# A nanobody interface with a Fusobacterium DUF4907 protein

The target is a DUF4907 domain-containing protein from Fusobacterium, possibly a single domain of it: MKKILGILTLGAILLGCNNQKVKEYQGVYTYGHEVRIFQDTKSNQGYWLYSDDDTLESLNRKLREEIETKGAVYPEVKLIIKGIDEGKATNGLAEPNDRKMKVIEYRIIDK

The starting binder is a nanobody, numbered sequentially along its chain: QVQLVESGGGSVQAGGSLRLSCAASGTTSSINTLGWFRQAPGKEREGVAALLRGFGLTYYADSVKGRFTVSLDNAKNTVYLQMNSLKPEDTALYYCAAARRFIPRLLEPSEVDYWGQGTQVTVSA

Co-folded model of the target and the binder:
Amino acid sequence: MKKILGILTLGAILLGCNNQKVKEYQGVYTYGHEVRIFQDTKSNQGYWLYSDDDTLESLNRKLREEIETKGAVYPEVKLIIKGIDEGKATNGLAEPNDRKMKVIEYRIIDK
Amino acid sequence: QVQLVESGGGSVQAGGSLRLSCAASGTTSSINTLGWFRQAPGKEREGVAALLRGFGLTYYADSVKGRFTVSLDNAKNTVYLQMNSLKPEDTALYYCAAARRFIPRLLEPSEVDYWGQGTQVTVSA
């Protein structure tokens, strides 16, 4: 019994070493042609946002409509995001800097 | 808490080149948009170029596209404006500008958090 639990504990430690934690972030998302930048209000850190599903794209469609119908240029929206900071180093050699955040959920903050 | 100091201005004949530098000091990690403005005598200050820190995105006024290049050396906290194929109408006082926000276009003066003192560029015919 205890020997089997020890093996399982070791496997869990290996899975816990990576950047897969979902956290909550608050900031401003700027959307437009070749722009998907979220600026965290607390840290000032910028992230390129994406999602594995339609979650972020649903927001992008709303903002694209503002561009097309209201003439907005790089609309901004305040968000609360549940997301994963994939702060894997791109070694600073890539341009643009690819610090990314995977969006799990978002909520638009009213004024 | 951020100081911007421009250098590299001067006089040049039309068709020539100059490279402006803007050294940033202080709490430079708070800066996310860097850019250049210019002001010719009797005219309003206008945005010339902008760069988003960390993402390599750049933006230019139509009048300078293809001739001017903005770049950033993060290790030196220095932004550059390479100006090629200079014309007399490029004559102006050039200002370095910085904003804390990511602004993916030319900055407006009201969006600038920190200004340099300016460096003169004079282009003779």

All structures and binding effects described here are computed predictions, not measurements.

## Contacts near the target's Asn44, Val35 and Tyr74

The first trial makes the replacement Asn32His in the binder's CDR1, and the variant is predicted to bind far worse than the starting design, which remains the reference. Asn32 forms a hydrogen bond to the backbone of the target's Asn44. Histidine keeps it and adds another to the same residue, but the binder's Phe55 stops packing against the target's Gly46. The larger ring may disturb the neighbouring fit by more than the extra bond repays.

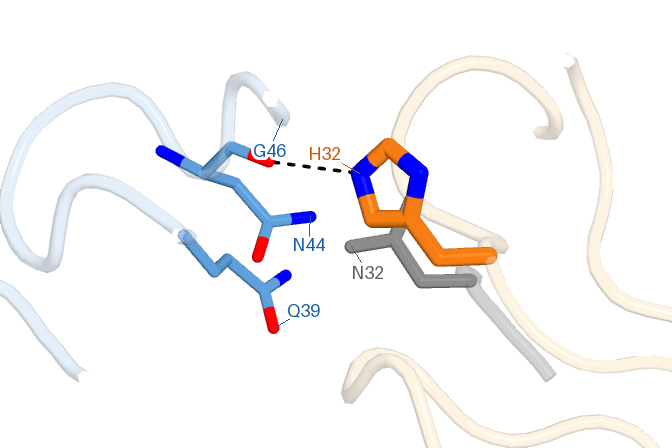
Asn32His beside the target's Gln39, Asn44 and Gly46, with the old side chain in gray, the new one in orange and target residues in blue. In every panel, a dashed line is a polar contact in that particular model; the text follows the consensus of the predictions, so the two can differ.

Pro104Arg, in CDR3, is expected to reduce affinity sharply. Proline rests against the target's Thr30, Val35 and Tyr74, whereas the arginine variant cannot be placed reliably on the target. A compact ring that also restrains the loop plausibly suits this largely nonpolar patch better than a long, charged chain.

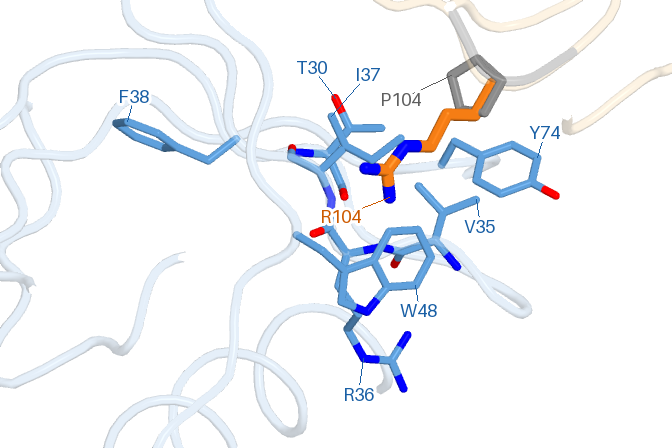
Pro104Arg laid onto the earlier pose, near the target's Thr30, Val35, Ile37 and Tyr74.

With Tyr59Asn in CDR2, the modelled interface deteriorates greatly. Tyrosine only grazes the target's Val35 and Tyr74, and asparagine makes no persistent contact. So small a loss does not explain the result, although the aromatic ring might support the binder's own loops.

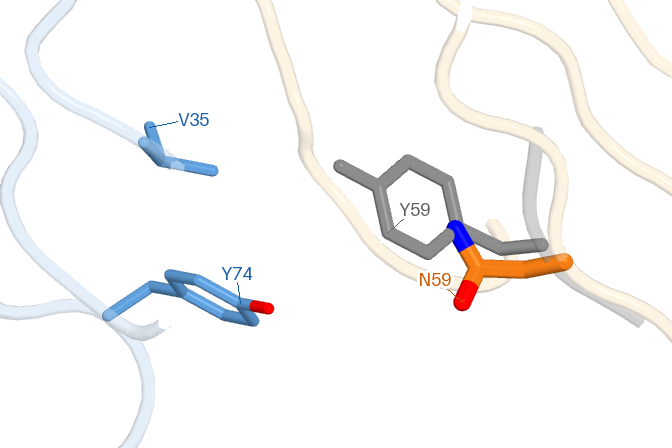
Tyr59Asn with the target's Val35 and Tyr74.

## CDR2 and CDR3 beside the target's loops

The next trial combines Gly54Asn in CDR2 with Arg100Lys in CDR3 and scores below the reference. Where glycine brushes the target's Asn97, Asn54 forms a main-chain hydrogen bond with the target's Asp98. Lys100, however, loses the backbone hydrogen bond that arginine makes to the target's Gln39, and only skims Gln39 and Asn44. That loss may outweigh the gain, but the replacements are not tested separately.

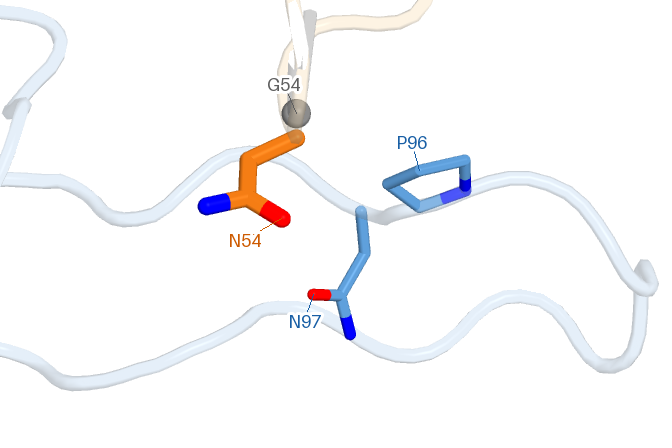
Gly54Asn with the target's Pro96 and Asn97.

Arg105Gln, in CDR3, is predicted to bind better and becomes the reference. Arginine has no lasting contact with the target in this setting, while glutamine lightly touches the target's Val73 and Tyr74. The shorter, neutral side chain may settle more readily here, though such light contact is thin evidence for a cause.

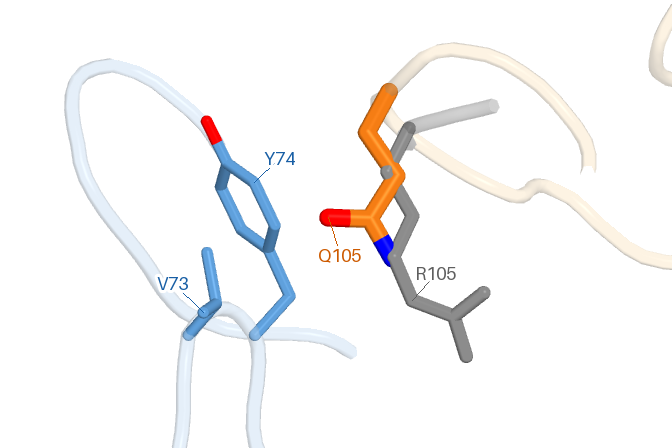
Arg105Gln with the target's Val73 and Tyr74.

## Backbone contacts with the target's Asn44 and Gln39

Ser30Leu and Arg100Thr together are expected to enhance affinity, and both are carried forward. Before and after, binder position 30 bonds through its backbone to the target's Asn44, and position 100 does likewise to Gln39. The unchanged contacts do not account for the gain, and neither replacement can be credited alone. They do show that these bonds can survive considerable changes of side chain.

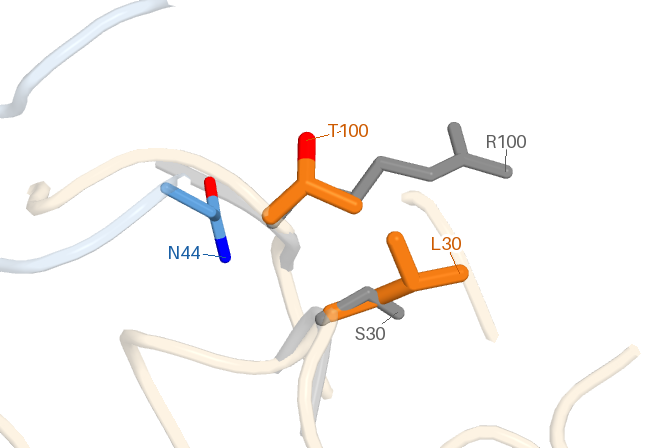
Arg100Thr and Ser30Leu with the target's Asn44.

Leu30Tyr scores below this new reference, so leucine stays. The backbone hydrogen bond to the target's Asn44 persists, leaving no changed contact to explain the decline. The larger aromatic side chain may simply be harder to accommodate.

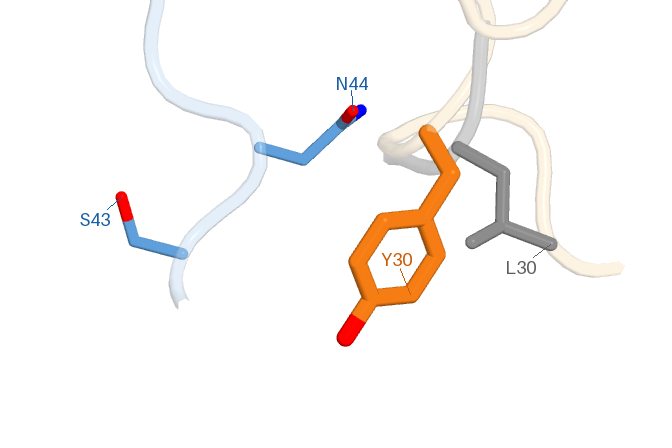
Leu30Tyr with the target's Ser43 and Asn44.

## The surface around the target's Trp48, and the CDR3 flank

Leu57Ile, in CDR2, is predicted to be tolerated without benefit and is not retained. Both isomers pack against the target's Trp48, which suggests that a medium-sized aliphatic side chain serves here regardless of where it branches.

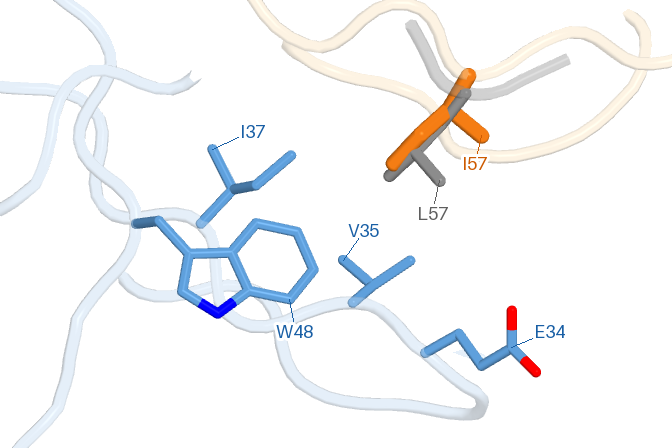
Leu57Ile with the target's Glu34, Val35, Ile37 and Trp48.

Leu107Thr also scores about level with the reference, which keeps its leucine. Neither side chain at this CDR3 position maintains contact with the target, so the change in size and polarity probably has little bearing on the interface.

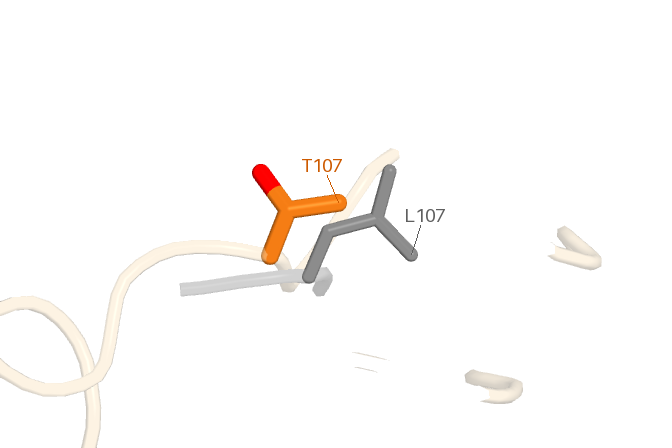
Leu107Thr, with no target residue close enough to be drawn.

The pairing of Gly54His and Phe55Gln is predicted to be severely damaging. In the reference, Gly54 lies lightly against the target's Pro96, Asn97 and Asp98, while Phe55 packs on the target's Ile37, Gly46, Tyr47, Trp48 and Asp98. The variant has no dependable pose. Exchanging a broad hydrophobic ring for a polar amide is a likely cause, but histidine may also crowd the space beside the target loop.

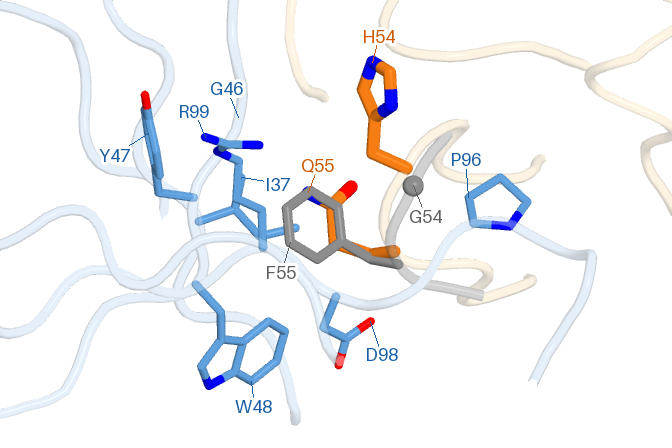
Phe55Gln and Gly54His laid onto the earlier pose, near the target's Ile37, Gly46, Tyr47, Trp48 and Asp98.

## The target's strands and neighbouring Tyr74 patch

Tyr59Phe with Phe102Ile is predicted to bind much worse. The faint contact at binder position 59 moves from the target's Val35 to Tyr74. Ile102 preserves phenylalanine's packing on the target's Ile37 and Gln39 and its backbone bond to Gln39, but no longer reaches Gly46. The binder's Ser29 and Asn32 also each lose a hydrogen bond to the target's Asn44. The ring at 102 may help seat the adjacent CDR1, although the missing hydroxyl at 59 could contribute too.

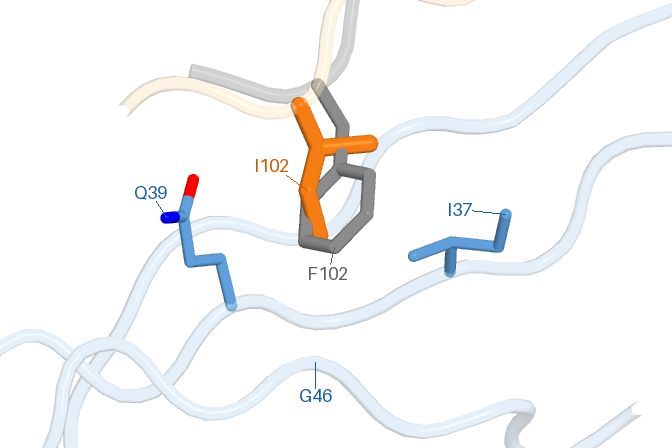
Phe102Ile with the target's Ile37, Gln39 and Gly46.

When Leu57Arg accompanies Pro104Met, the modelled interface deteriorates drastically. Leucine's packing on the target's Trp48 and proline's on Thr30, Val35 and Tyr74 give way to an uncertain pose. Methionine is nonpolar but, like the arginine tried earlier at 104, lacks proline's compactness and rigidity. The charge introduced at 57 could equally be responsible.

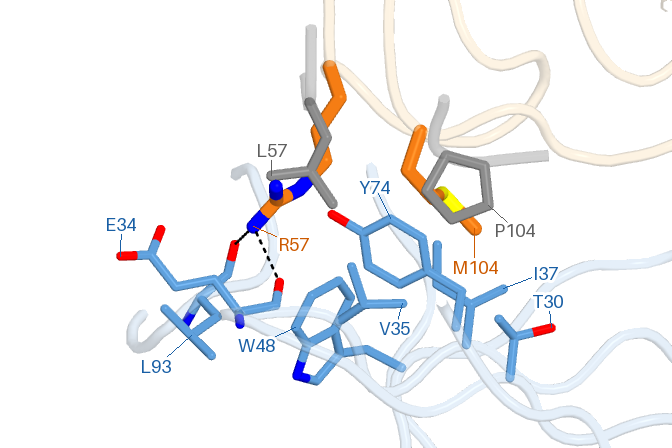
Pro104Met and Leu57Arg with the target's Thr30, Val35, Ile37, Trp48 and Tyr74.

Asn32His returns alongside Phe55Leu, and the pair scores far below the reference. Asn32's hydrogen bonds to the target's Asn44 and Phe55's packing around Trp48 can no longer be assessed, because the variant's placement is unreliable. Leucine offers less surface than phenylalanine, but His32 alone already incurs a large predicted penalty, so the trial says little about leucine itself.

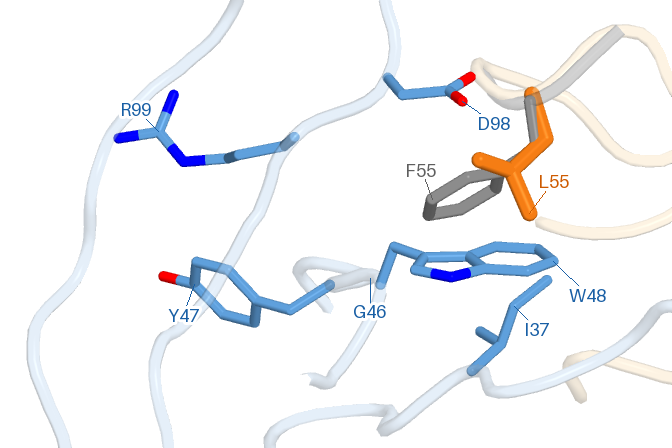
Phe55Leu laid onto the earlier pose, near the target's Ile37, Gly46, Tyr47, Trp48 and Asp98.

## The binder's position 105, CDR1 and CDR2

Ile31Thr together with Gln105Arg is predicted to be advantageous, and this variant becomes the reference. Thr31 gives up isoleucine's slight contact with the target's Asn44, and the binder's Asn32 loses a hydrogen bond to that residue while keeping the one to its backbone. Gln105, which by now packs on the target's Tyr74, gives way to an arginine that packs on both Val73 and Tyr74. This wider contact may help, but its effect is not separated from that of Thr31. Since the original arginine made no stable contact, its value appears to depend on the surrounding sequence.

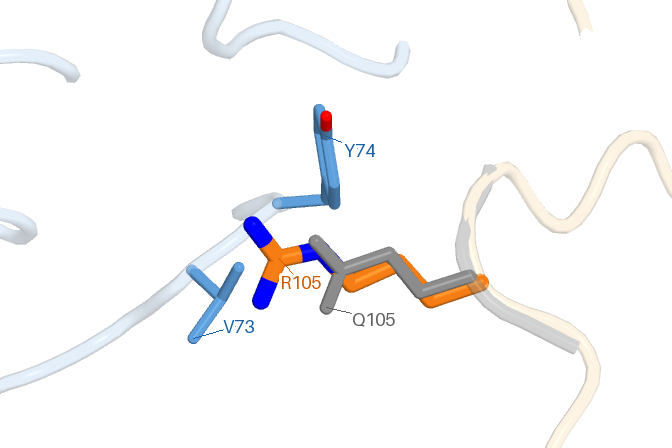
Gln105Arg with the target's Val73 and Tyr74.

Phe55Asn with Arg105Thr is expected to reduce affinity greatly. The replacements remove the ring that lies against the target's Ile37 and Trp48 and shorten the chain that reaches its Val73 and Tyr74, and no credible pose emerges. Every variant lacking Phe55 shares this outcome, which suggests a need for the ring, though each also carries another replacement.

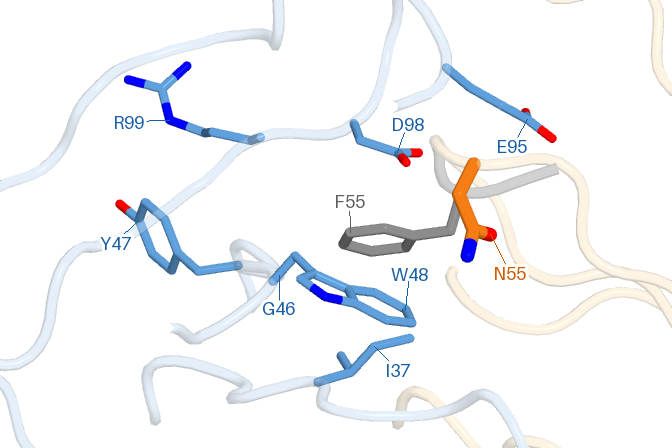
Phe55Asn laid onto the earlier pose, near the target's Ile37, Gly46, Tyr47, Trp48 and Asp98.

Ser29Asp, in CDR1, leaves predicted binding essentially unchanged and is not adopted. Serine brushes the target's Ser43 and Asn44, while aspartate forms a backbone hydrogen bond to Asn44. As at position 32, an added bond to this residue does not ensure a gain.

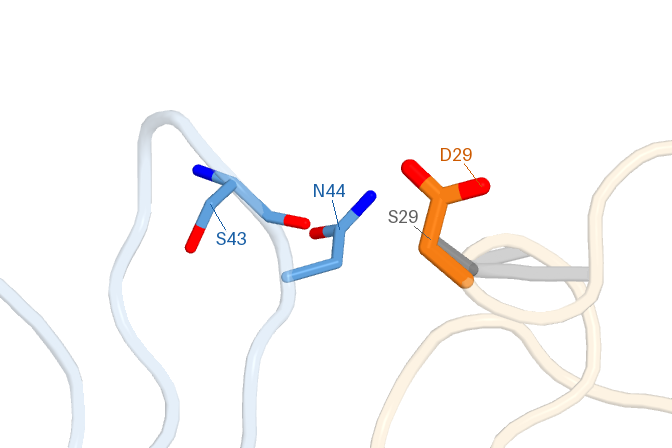
Ser29Asp with the target's Ser43 and Asn44.

## The complete interface

The best design is the reference established by Ile31Thr and Gln105Arg. It differs from the start by Ser30Leu, Ile31Thr and Arg100Thr, has a confidently modelled interface and is predicted to bind far better.

Its sequence is: QVQLVESGGGSVQAGGSLRLSCAASGTTSLTNTLGWFRQAPGKEREGVAALLRGFGLTYYADSVKGRFTVSLDNAKNTVYLQMNSLKPEDTALYYCAAATRFIPRLLEPSEVDYWGQGTQVTVSA

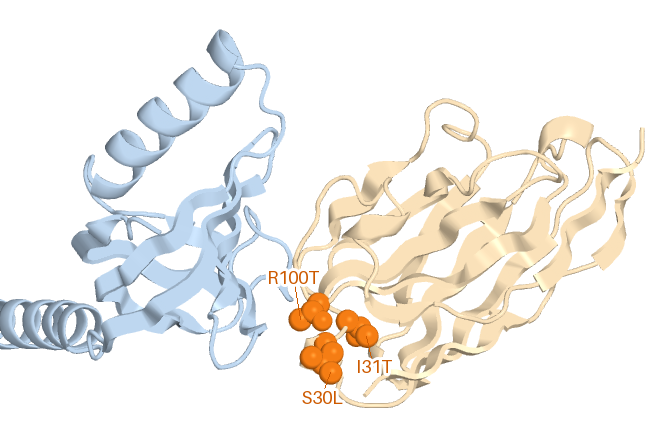
The whole final complex, with the target in pale blue, the binder in pale orange and side chains that differ from the start as orange spheres.

The predictions favor a binder that covers the target's strands with hydrophobic rings: Phe55 against Ile37, Gly46, Tyr47 and Trp48, Phe102 against Ile37, Gln39 and Gly46, and a compact Pro104 against Thr30, Val35 and Tyr74. Leucine or isoleucine suits binder position 57, beside the target's Trp48. In the final context, the long side chain of the binder's Arg105 packs on the target's Val73 and Tyr74.

Polar contacts surround this core. The binder's small Asn32 amide bonds to the backbone of the target's Asn44, Thr100 and Phe102 make backbone bonds to the target's Gln39, and Gly54 pairs with the main chain of the target's Asp98 without needing a side chain. The binder's Arg101, never varied, forms a salt bridge with the target's Glu76.

The predictions favor keeping the binder's Tyr59 despite its scant contact, and avoiding histidine at 32, tyrosine at 30 and arginine at 104. On the less certain evidence of paired replacements, they also argue against giving up either phenylalanine. Binder positions 29 and 107 tolerate the changes tried, but a new hydrogen bond appears worth little if it disturbs the central packing.